Side-chain swaps in a minibinder against a Biomphalaria cystatin domain-containing protein

The target was a cystatin domain-containing protein from Biomphalaria.

Target sequence: MSVPGGLSELKDADEEVRNLIKQVRDDLESRVGTTFTIYEAVSFKTQVVAGLNFFIKIQIEVDIYIHVRIFRPLPYEQTGPEVVSFQLNKSKNDEIEYF

Starting minibinder: SNFSPLEIGFLPYMTIVLENVLDGALSLEAAKVLFDKYGKIYSEELRRKILEVFEERGVDLEIFQ

Structure prediction before any mutation:
């Protein structure tokens, strides 16, 4: 069964999310086409699927943020998290929306 | 640890599932479906620990019977 949930409330970043974005940093930098000087998880929302979608606000400059969608598969699937998509040029207060 | 590598990852997963239920983003019935679906993967000890987390957060466990 694969009944996706809705998007969660906004939550402050925690160690789980900080570790998650650490795992995908190299891939994300490659796909965005730049190296990040700042790389700090700020806040996130989740969606329950067959696994989890994380929608994460990441600070990459003093006043510049990105939103990144990361799929984390179920524990038994033996694959790591995957950057699904991202949105550039976000500000601190831009709401995290489904994408 | 007392849990296999497969089981170790499942507790954080079900914790986020529970948080989504509490946020109103997922129904408790859907969480039960996920809990039962994957219950064949983990030990009775892990199952009990997951239910303890649910109960600590105020979830009525009757639906899980």
């Amino acid at each position: 069964m694969s009944v996706p949930g809705g998007l969660s409330e906004l939550k402050d970043a925690d160690e789980e999310v900080r570790n998650l974005i650490k795992q995908v940093r190299d891939d994300l930098e490659s796909r965005v086409g730049t190296t990040f000087t700042i790389y700090e998880a700020v806040s996130f929302k989740t969606q329950v699927v067959a696994g989890l979608n994380f929608f994460i606000k990441i600070q990459i400059e003093v006043d510049i943020y990105i939103h990144v969608r990361i799929f984390r598969p179920l524990p038994y699937e033996q694959t790591g998290p995957e950057v699904v998509s991202f949105q550039l040029n976000k500000s601190k207060n831009d709401e995290i929306e489904y994408f | 640890s007392n849990f296999s590598p497969l089981e170790i990852g499942f507790l954080p997963y079900m914790t986020i599932v529970l948080e989504n239920v509490l946020d109103g983003a997922l129904s408790l019935e859907a969480a039960k479906v996920l809990f039962d679906k994957y219950g064949k993967i983990y030990s009775e000890e892990l199952r009990r620990k997951i239910l303890e987390v649910f109960e600590e957060r105020g979830v009525d466990l009757e639906i899980f019977q």

Every structure and every effect on binding described here was predicted by computation, not measured.

The first mutant, Asn20→His, ranked lower than the starting design, which therefore remained the parent sequence, the best design so far and the basis for the next mutant. Asn20, in the binder's first helix, had hydrogen-bonded to target Thr46 and rested against target Val48. With histidine there, the binder could not be placed reliably on the target. Histidine can also form hydrogen bonds, but its larger ring may not have fitted where the small amide did.

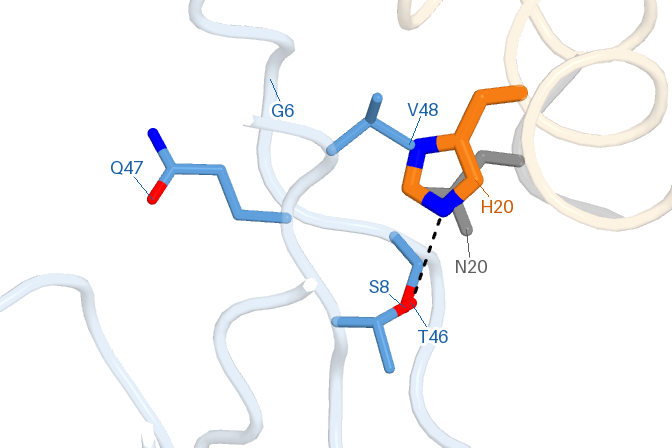
Asn20→His near target Thr46, Gln47 and Val48, with the old side chain in gray, the new one in orange and target residues in blue. Here and below, any dashes link polar atoms that lie close in one sampled model; the text counts only contacts that most of the models share.

Ala25→Thr, in the loop between the binder's first two helices, gave a predicted loss. Alanine had lain against target Gly6, with a hydrogen bond joining their backbones. Threonine kept both interactions and also reached target Leu7 and Ser8. Touching more of the target did not help, perhaps because a branched side chain was awkward where two backbones ran so close.

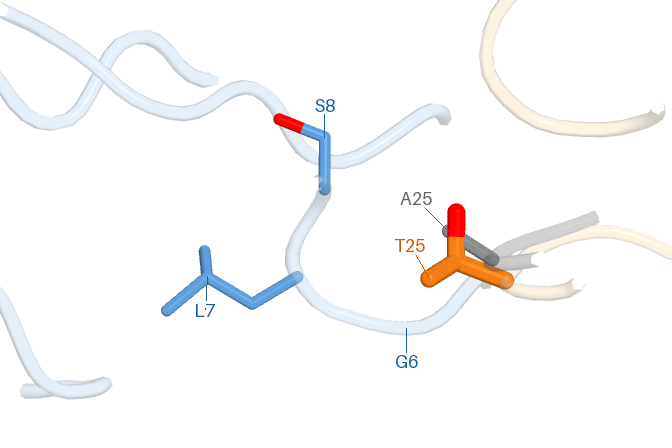
Ala25→Thr beside target Gly6, Leu7 and Ser8.

The Tyr13→Asn mutant ranked lower than the parent sequence. From the first helix, the tyrosine had packed against target Gly51, Leu52 and Leu74, whereas asparagine only grazed target Leu52, Arg72 and Pro75. Nearby, binder Phe10 replaced binder Tyr38 as a partner of target Tyr76. A short polar side chain was probably unable to cover this nonpolar patch as the broad aromatic ring had.

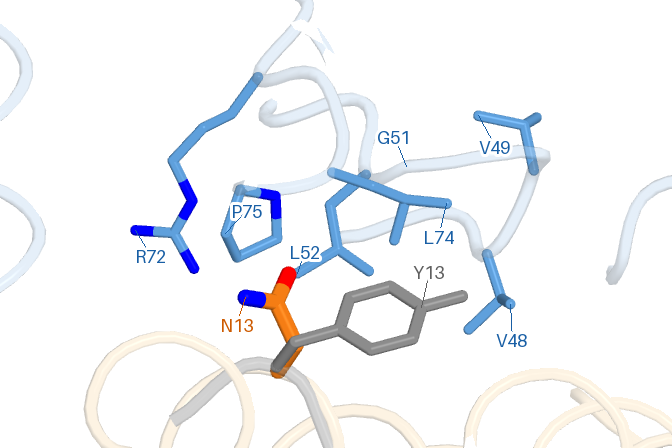
Tyr13→Asn among target Gly51, Leu52, Arg72, Leu74 and Pro75.

Tyr13→Val + Asp23→Phe produced a large predicted loss. Asp23, at the end of the binder's first helix, had formed a salt bridge with target Lys11 and a hydrogen bond to the backbone of target Glu9, despite lying near that glutamate's like charge. A phenylalanine side chain could supply neither, and valine lacked the reach of Tyr13. The mutant had no dependable modelled arrangement, and the two swaps' shares in the loss could not be separated.

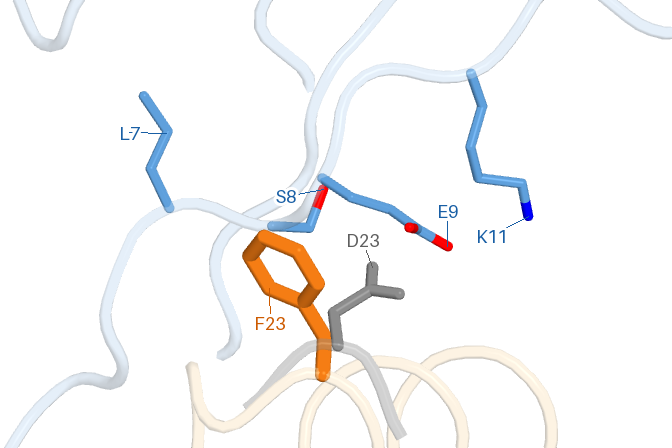
Asp23→Phe near target Ser8, Glu9 and Lys11.

With Asn20→Arg + Leu34→Gln, the design ranked far lower, and its position on the target became uncertain. A long, charged arginine replaced the compact hydrogen-bond partner of target Thr46. Leu34, in the binder's second helix, had only brushed target Val48, although a leucine can also help hold a binder's own helices together. Either swap, or both, could have been responsible.

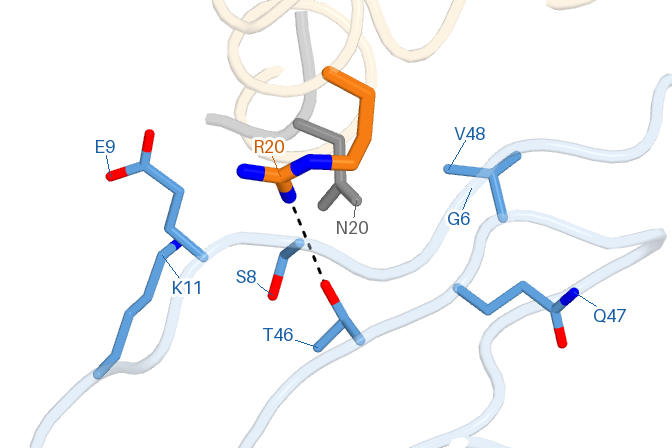
Asn20→Arg with target Glu9, Lys11, Thr46 and Val48.

A large predicted loss followed the single swap Glu19→Lys in the first helix. The glutamate had made only marginal contact with target Lys11, yet the mutant yielded no trustworthy complex. Charges act beyond touching distance, so a plausible explanation was that an attraction to target Lys11 had become a repulsion. A residue with little direct contact was not necessarily free to change.

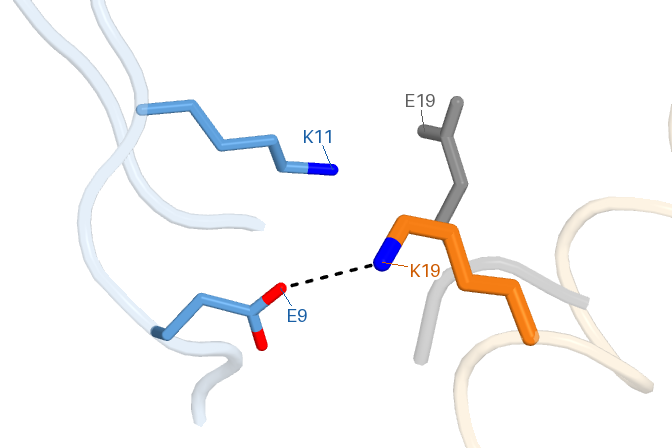
Glu19→Lys near target Glu9 and Lys11.

Glu19→Ile + Asp23→Asn also ranked far lower. This pair removed both negative charges near target Lys11, including the one in the salt bridge, without adding a positive one. Again the binder could not be placed with confidence. The result fitted a preference for acidic partners around that lysine, although it isolated neither swap.

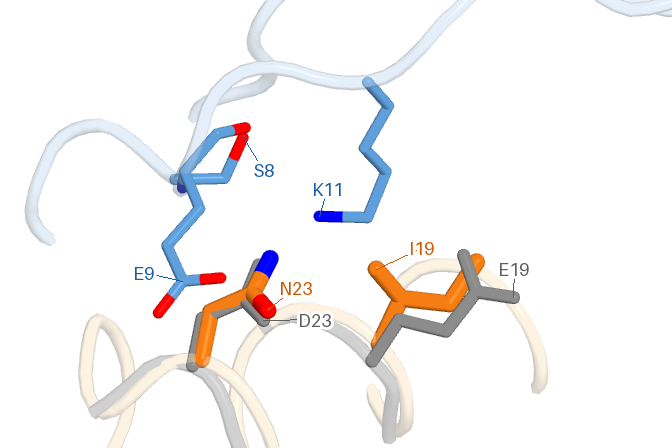
Glu19→Ile + Asp23→Asn laid onto the parent sequence's pose, with target Ser8, Glu9 and Lys11.

Val33→Glu + Ile41→Pro ranked higher, and this mutant became the parent sequence. Val33, in the binder's second helix, had leaned on target Met1, while the glutamate lightly touched target Ser2. Ile41, in the loop after that helix, had met target Tyr76, while the proline made no lasting contact. These reduced contacts did not explain the predicted gain. Glutamate may have suited an exposed site near the target's amino terminus, or proline may have stiffened the loop, but neither was tried alone.

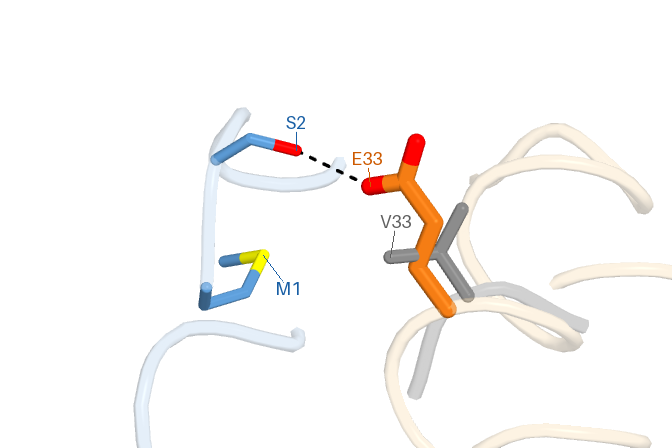
Val33→Glu beside target Met1 and Ser2.

Against the new parent sequence, Tyr13→Val + Glu33→Asp brought a large predicted loss. Valine packed against target Leu52 and Pro75 but gave up the tyrosine's contacts with target Gly51 and Leu74. Aspartate kept the negative charge at binder position 33 on a shorter side chain, skimming target Met1 instead of Ser2. The missing aromatic ring was a likely contributor, given the earlier asparagine mutant, though the shorter acid may also have mattered.

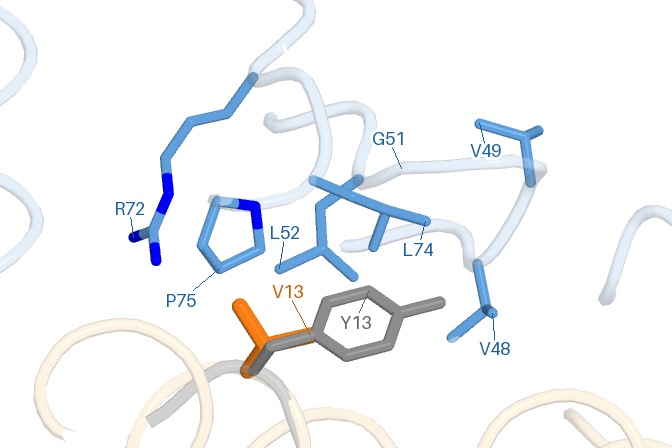
Tyr13→Val among target Gly51, Leu52, Leu74 and Pro75.

Pro12→Arg, in the first helix, gave a predicted gain and was carried forward. Both the old and new residues made only slight contact with target Glu16, and binder Leu6 lost its contact with target Tyr76, so direct packing offered little explanation. Arginine did, however, put a positive charge near an acidic target residue. Replacing proline, which lacks the backbone hydrogen needed for a helical hydrogen bond, may also have steadied the helix.

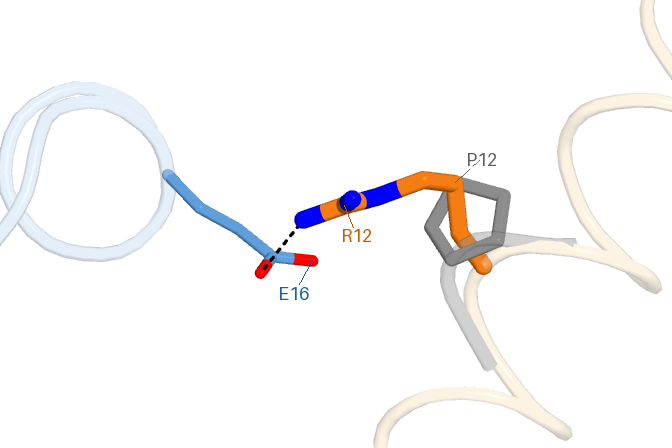
Pro12→Arg near target Glu16.

Ala25→Thr, now made in the parent sequence carrying Arg12, Glu33 and Pro41, ranked far lower. As before, threonine preserved the backbone hydrogen bond with target Gly6 and extended its packing to target Leu7 and Ser8. This time the salt bridge between binder Asp23 and target Lys11 disappeared too. Extra bulk in the loop may have been unfavorable on both occasions, with the disturbed salt bridge adding to the cost here.

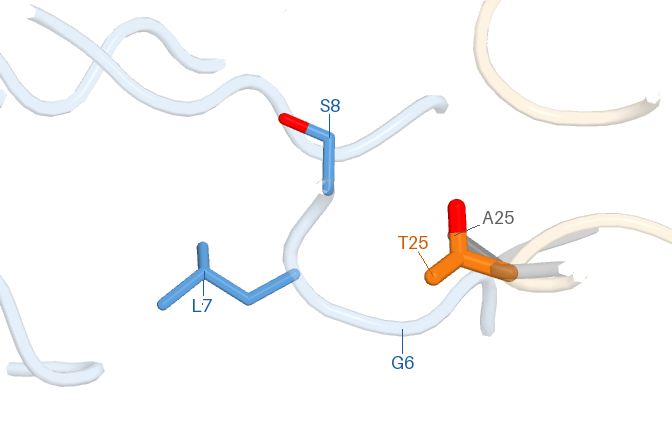
Ala25→Thr alongside target Gly6, Leu7 and Ser8.

Leu6→Phe left the ranking essentially unchanged, and the parent sequence kept its leucine. Near the start of the first helix, that leucine now lay against target Pro75 and Gln78, whereas phenylalanine only grazed Pro75. Losing this packing at no clear cost suggested that the position contributed little to predicted binding.

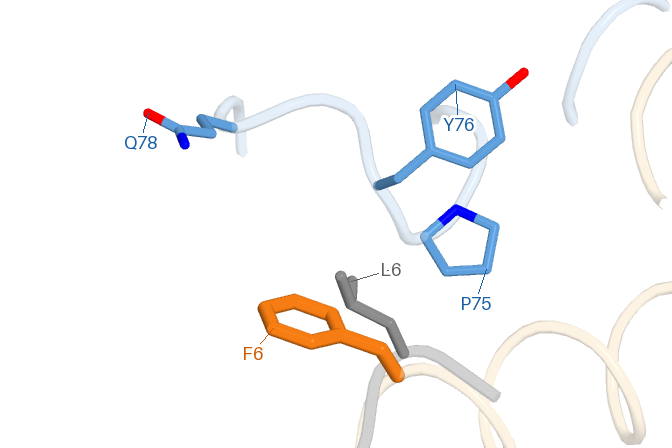
Leu6→Phe near target Pro75, Tyr76 and Gln78.

On its own, Tyr13→Val resulted in a predicted loss. In this parent sequence, the tyrosine hydrogen-bonded to the backbone of target Val49 as well as covering target Gly51, Leu52 and Leu74. Valine packed only against target Pro75. Being hydrophobic was apparently not enough: the site seemed to favor tyrosine's length, flat ring and hydrogen-bonding tip.

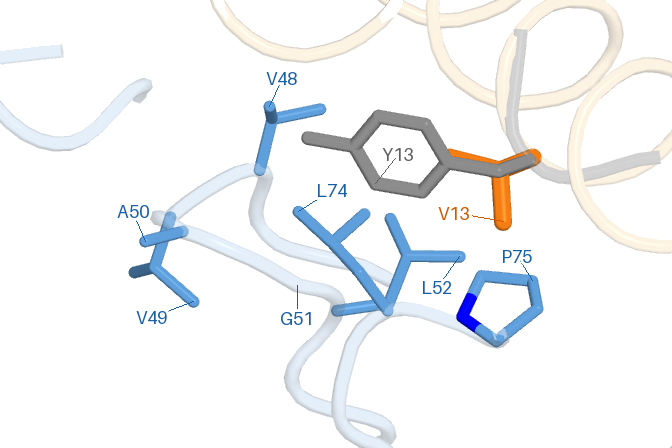
Tyr13→Val with target Val49, Gly51, Leu52, Leu74 and Pro75.

The mutant Ile8→Arg + Gly9→Ala ranked higher, and both first-helix swaps entered the parent sequence. Neither isoleucine nor arginine at binder position 8 made a persistent target contact. At position 9, the glycine's glancing contact with target Pro75 became packing by alanine. The added methyl group may have filled a small gap, and alanine favors a helix more than glycine does. Arginine could also have helped by suiting the helix surface, so the credit belonged to the pair.

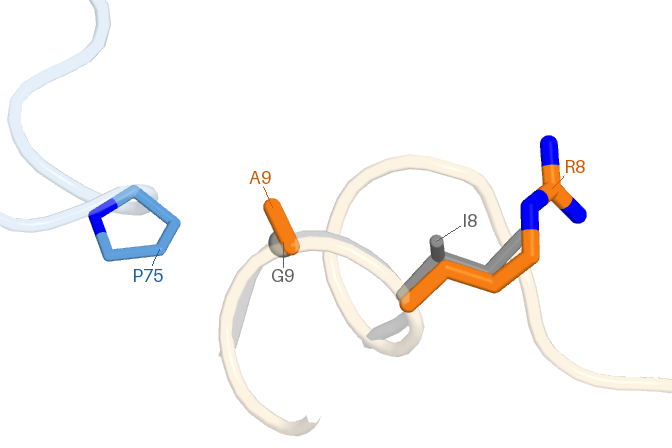
Ile8→Arg + Gly9→Ala with target Pro75.

Ala9→Gly + Leu34→Gln led to a large predicted loss. Returning to glycine reduced the contact with target Pro75 to a light touch again. Binder Leu34 had by now settled against target Met1, while its glutamine replacement met target Val48 instead, putting a polar amide by a nonpolar side chain. Both mutants containing Gln34 ranked far lower, but each carried another swap, so this one could not establish the separate value of either Leu34 or Ala9.

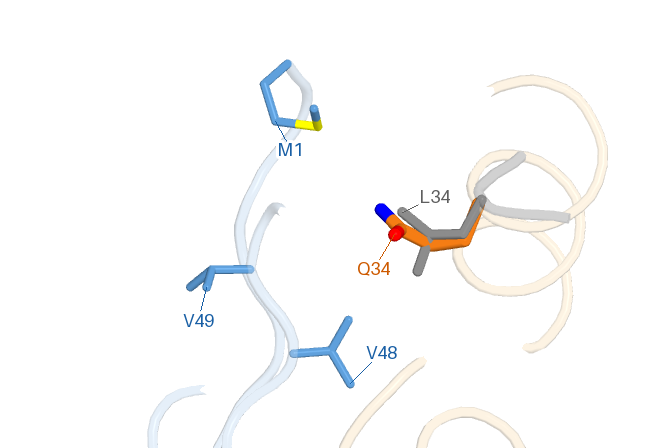
Leu34→Gln near target Met1, Val48 and Val49.

Tyr13→Trp + Asp23→Arg ranked far lower than the parent sequence and gave no reliable placement on the target. Tryptophan was aromatic but bulkier than tyrosine, and lacked its hydroxyl, the likely partner of the target's Val49 backbone. Arginine put a positive charge where aspartate had paired with target Lys11. Because that reversal alone might have explained the loss, the tolerance for tryptophan remained unknown.

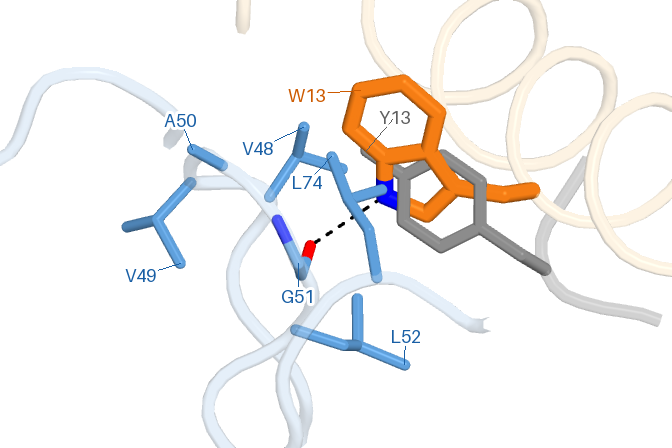
Tyr13→Trp among target Val49, Gly51, Leu52 and Leu74.

The best design overall carried Ile8→Arg + Gly9→Ala + Pro12→Arg + Val33→Glu + Ile41→Pro. It ranked far higher than the starting design, and its interface was predicted with confidence.

Its sequence was: SNFSPLERAFLRYMTIVLENVLDGALSLEAAKELFDKYGKPYSEELRRKILEVFEERGVDLEIFQ

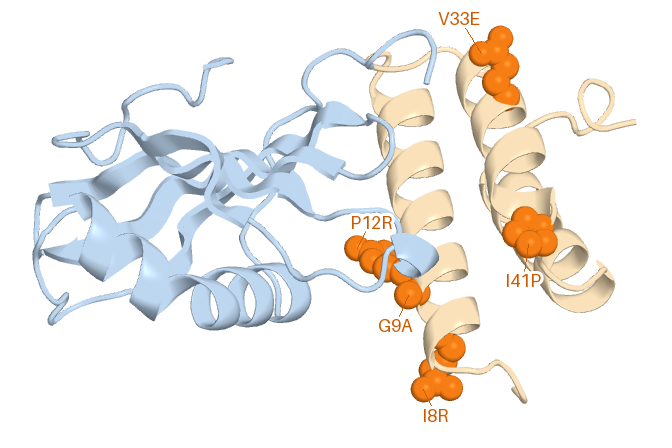
The whole final complex, with the target in pale blue, the binder in pale orange and the side chains that differ from the start as orange spheres.

Taken together, the predictions favored a binder whose first helix covered the target's largely nonpolar patch and made polar contacts around it. Binder Tyr13 lay over target Gly51, Leu52 and Leu74 and hydrogen-bonded to the backbone of target Val49, while the small amide of binder Asn20 bonded to target Thr46. Binder Ile16, Val17 and Leu26 covered target Thr46, Val48 and Leu52 between them, and binder Tyr38 met target Ala50, Leu74 and Tyr76, although these four binder positions were never varied.

Around that center, the predictions favored complementary charges and small side chains at close approaches. Binder Glu19 and Asp23 stayed acidic near target Lys11. In the final model, binder Arg12 formed a salt bridge with target Glu16, binder Glu33 hydrogen-bonded to target Ser2, and binder Leu34 packed against target Met1. Alanine suited binder position 25, against target Gly6, and possibly position 9, against target Pro75. The clearest things to avoid in the binder were a small replacement for Tyr13, histidine at position 20, threonine at position 25 and lysine at position 19. Replacing Asp23 or making Leu34 polar also looked unfavorable, though that evidence came only from paired swaps.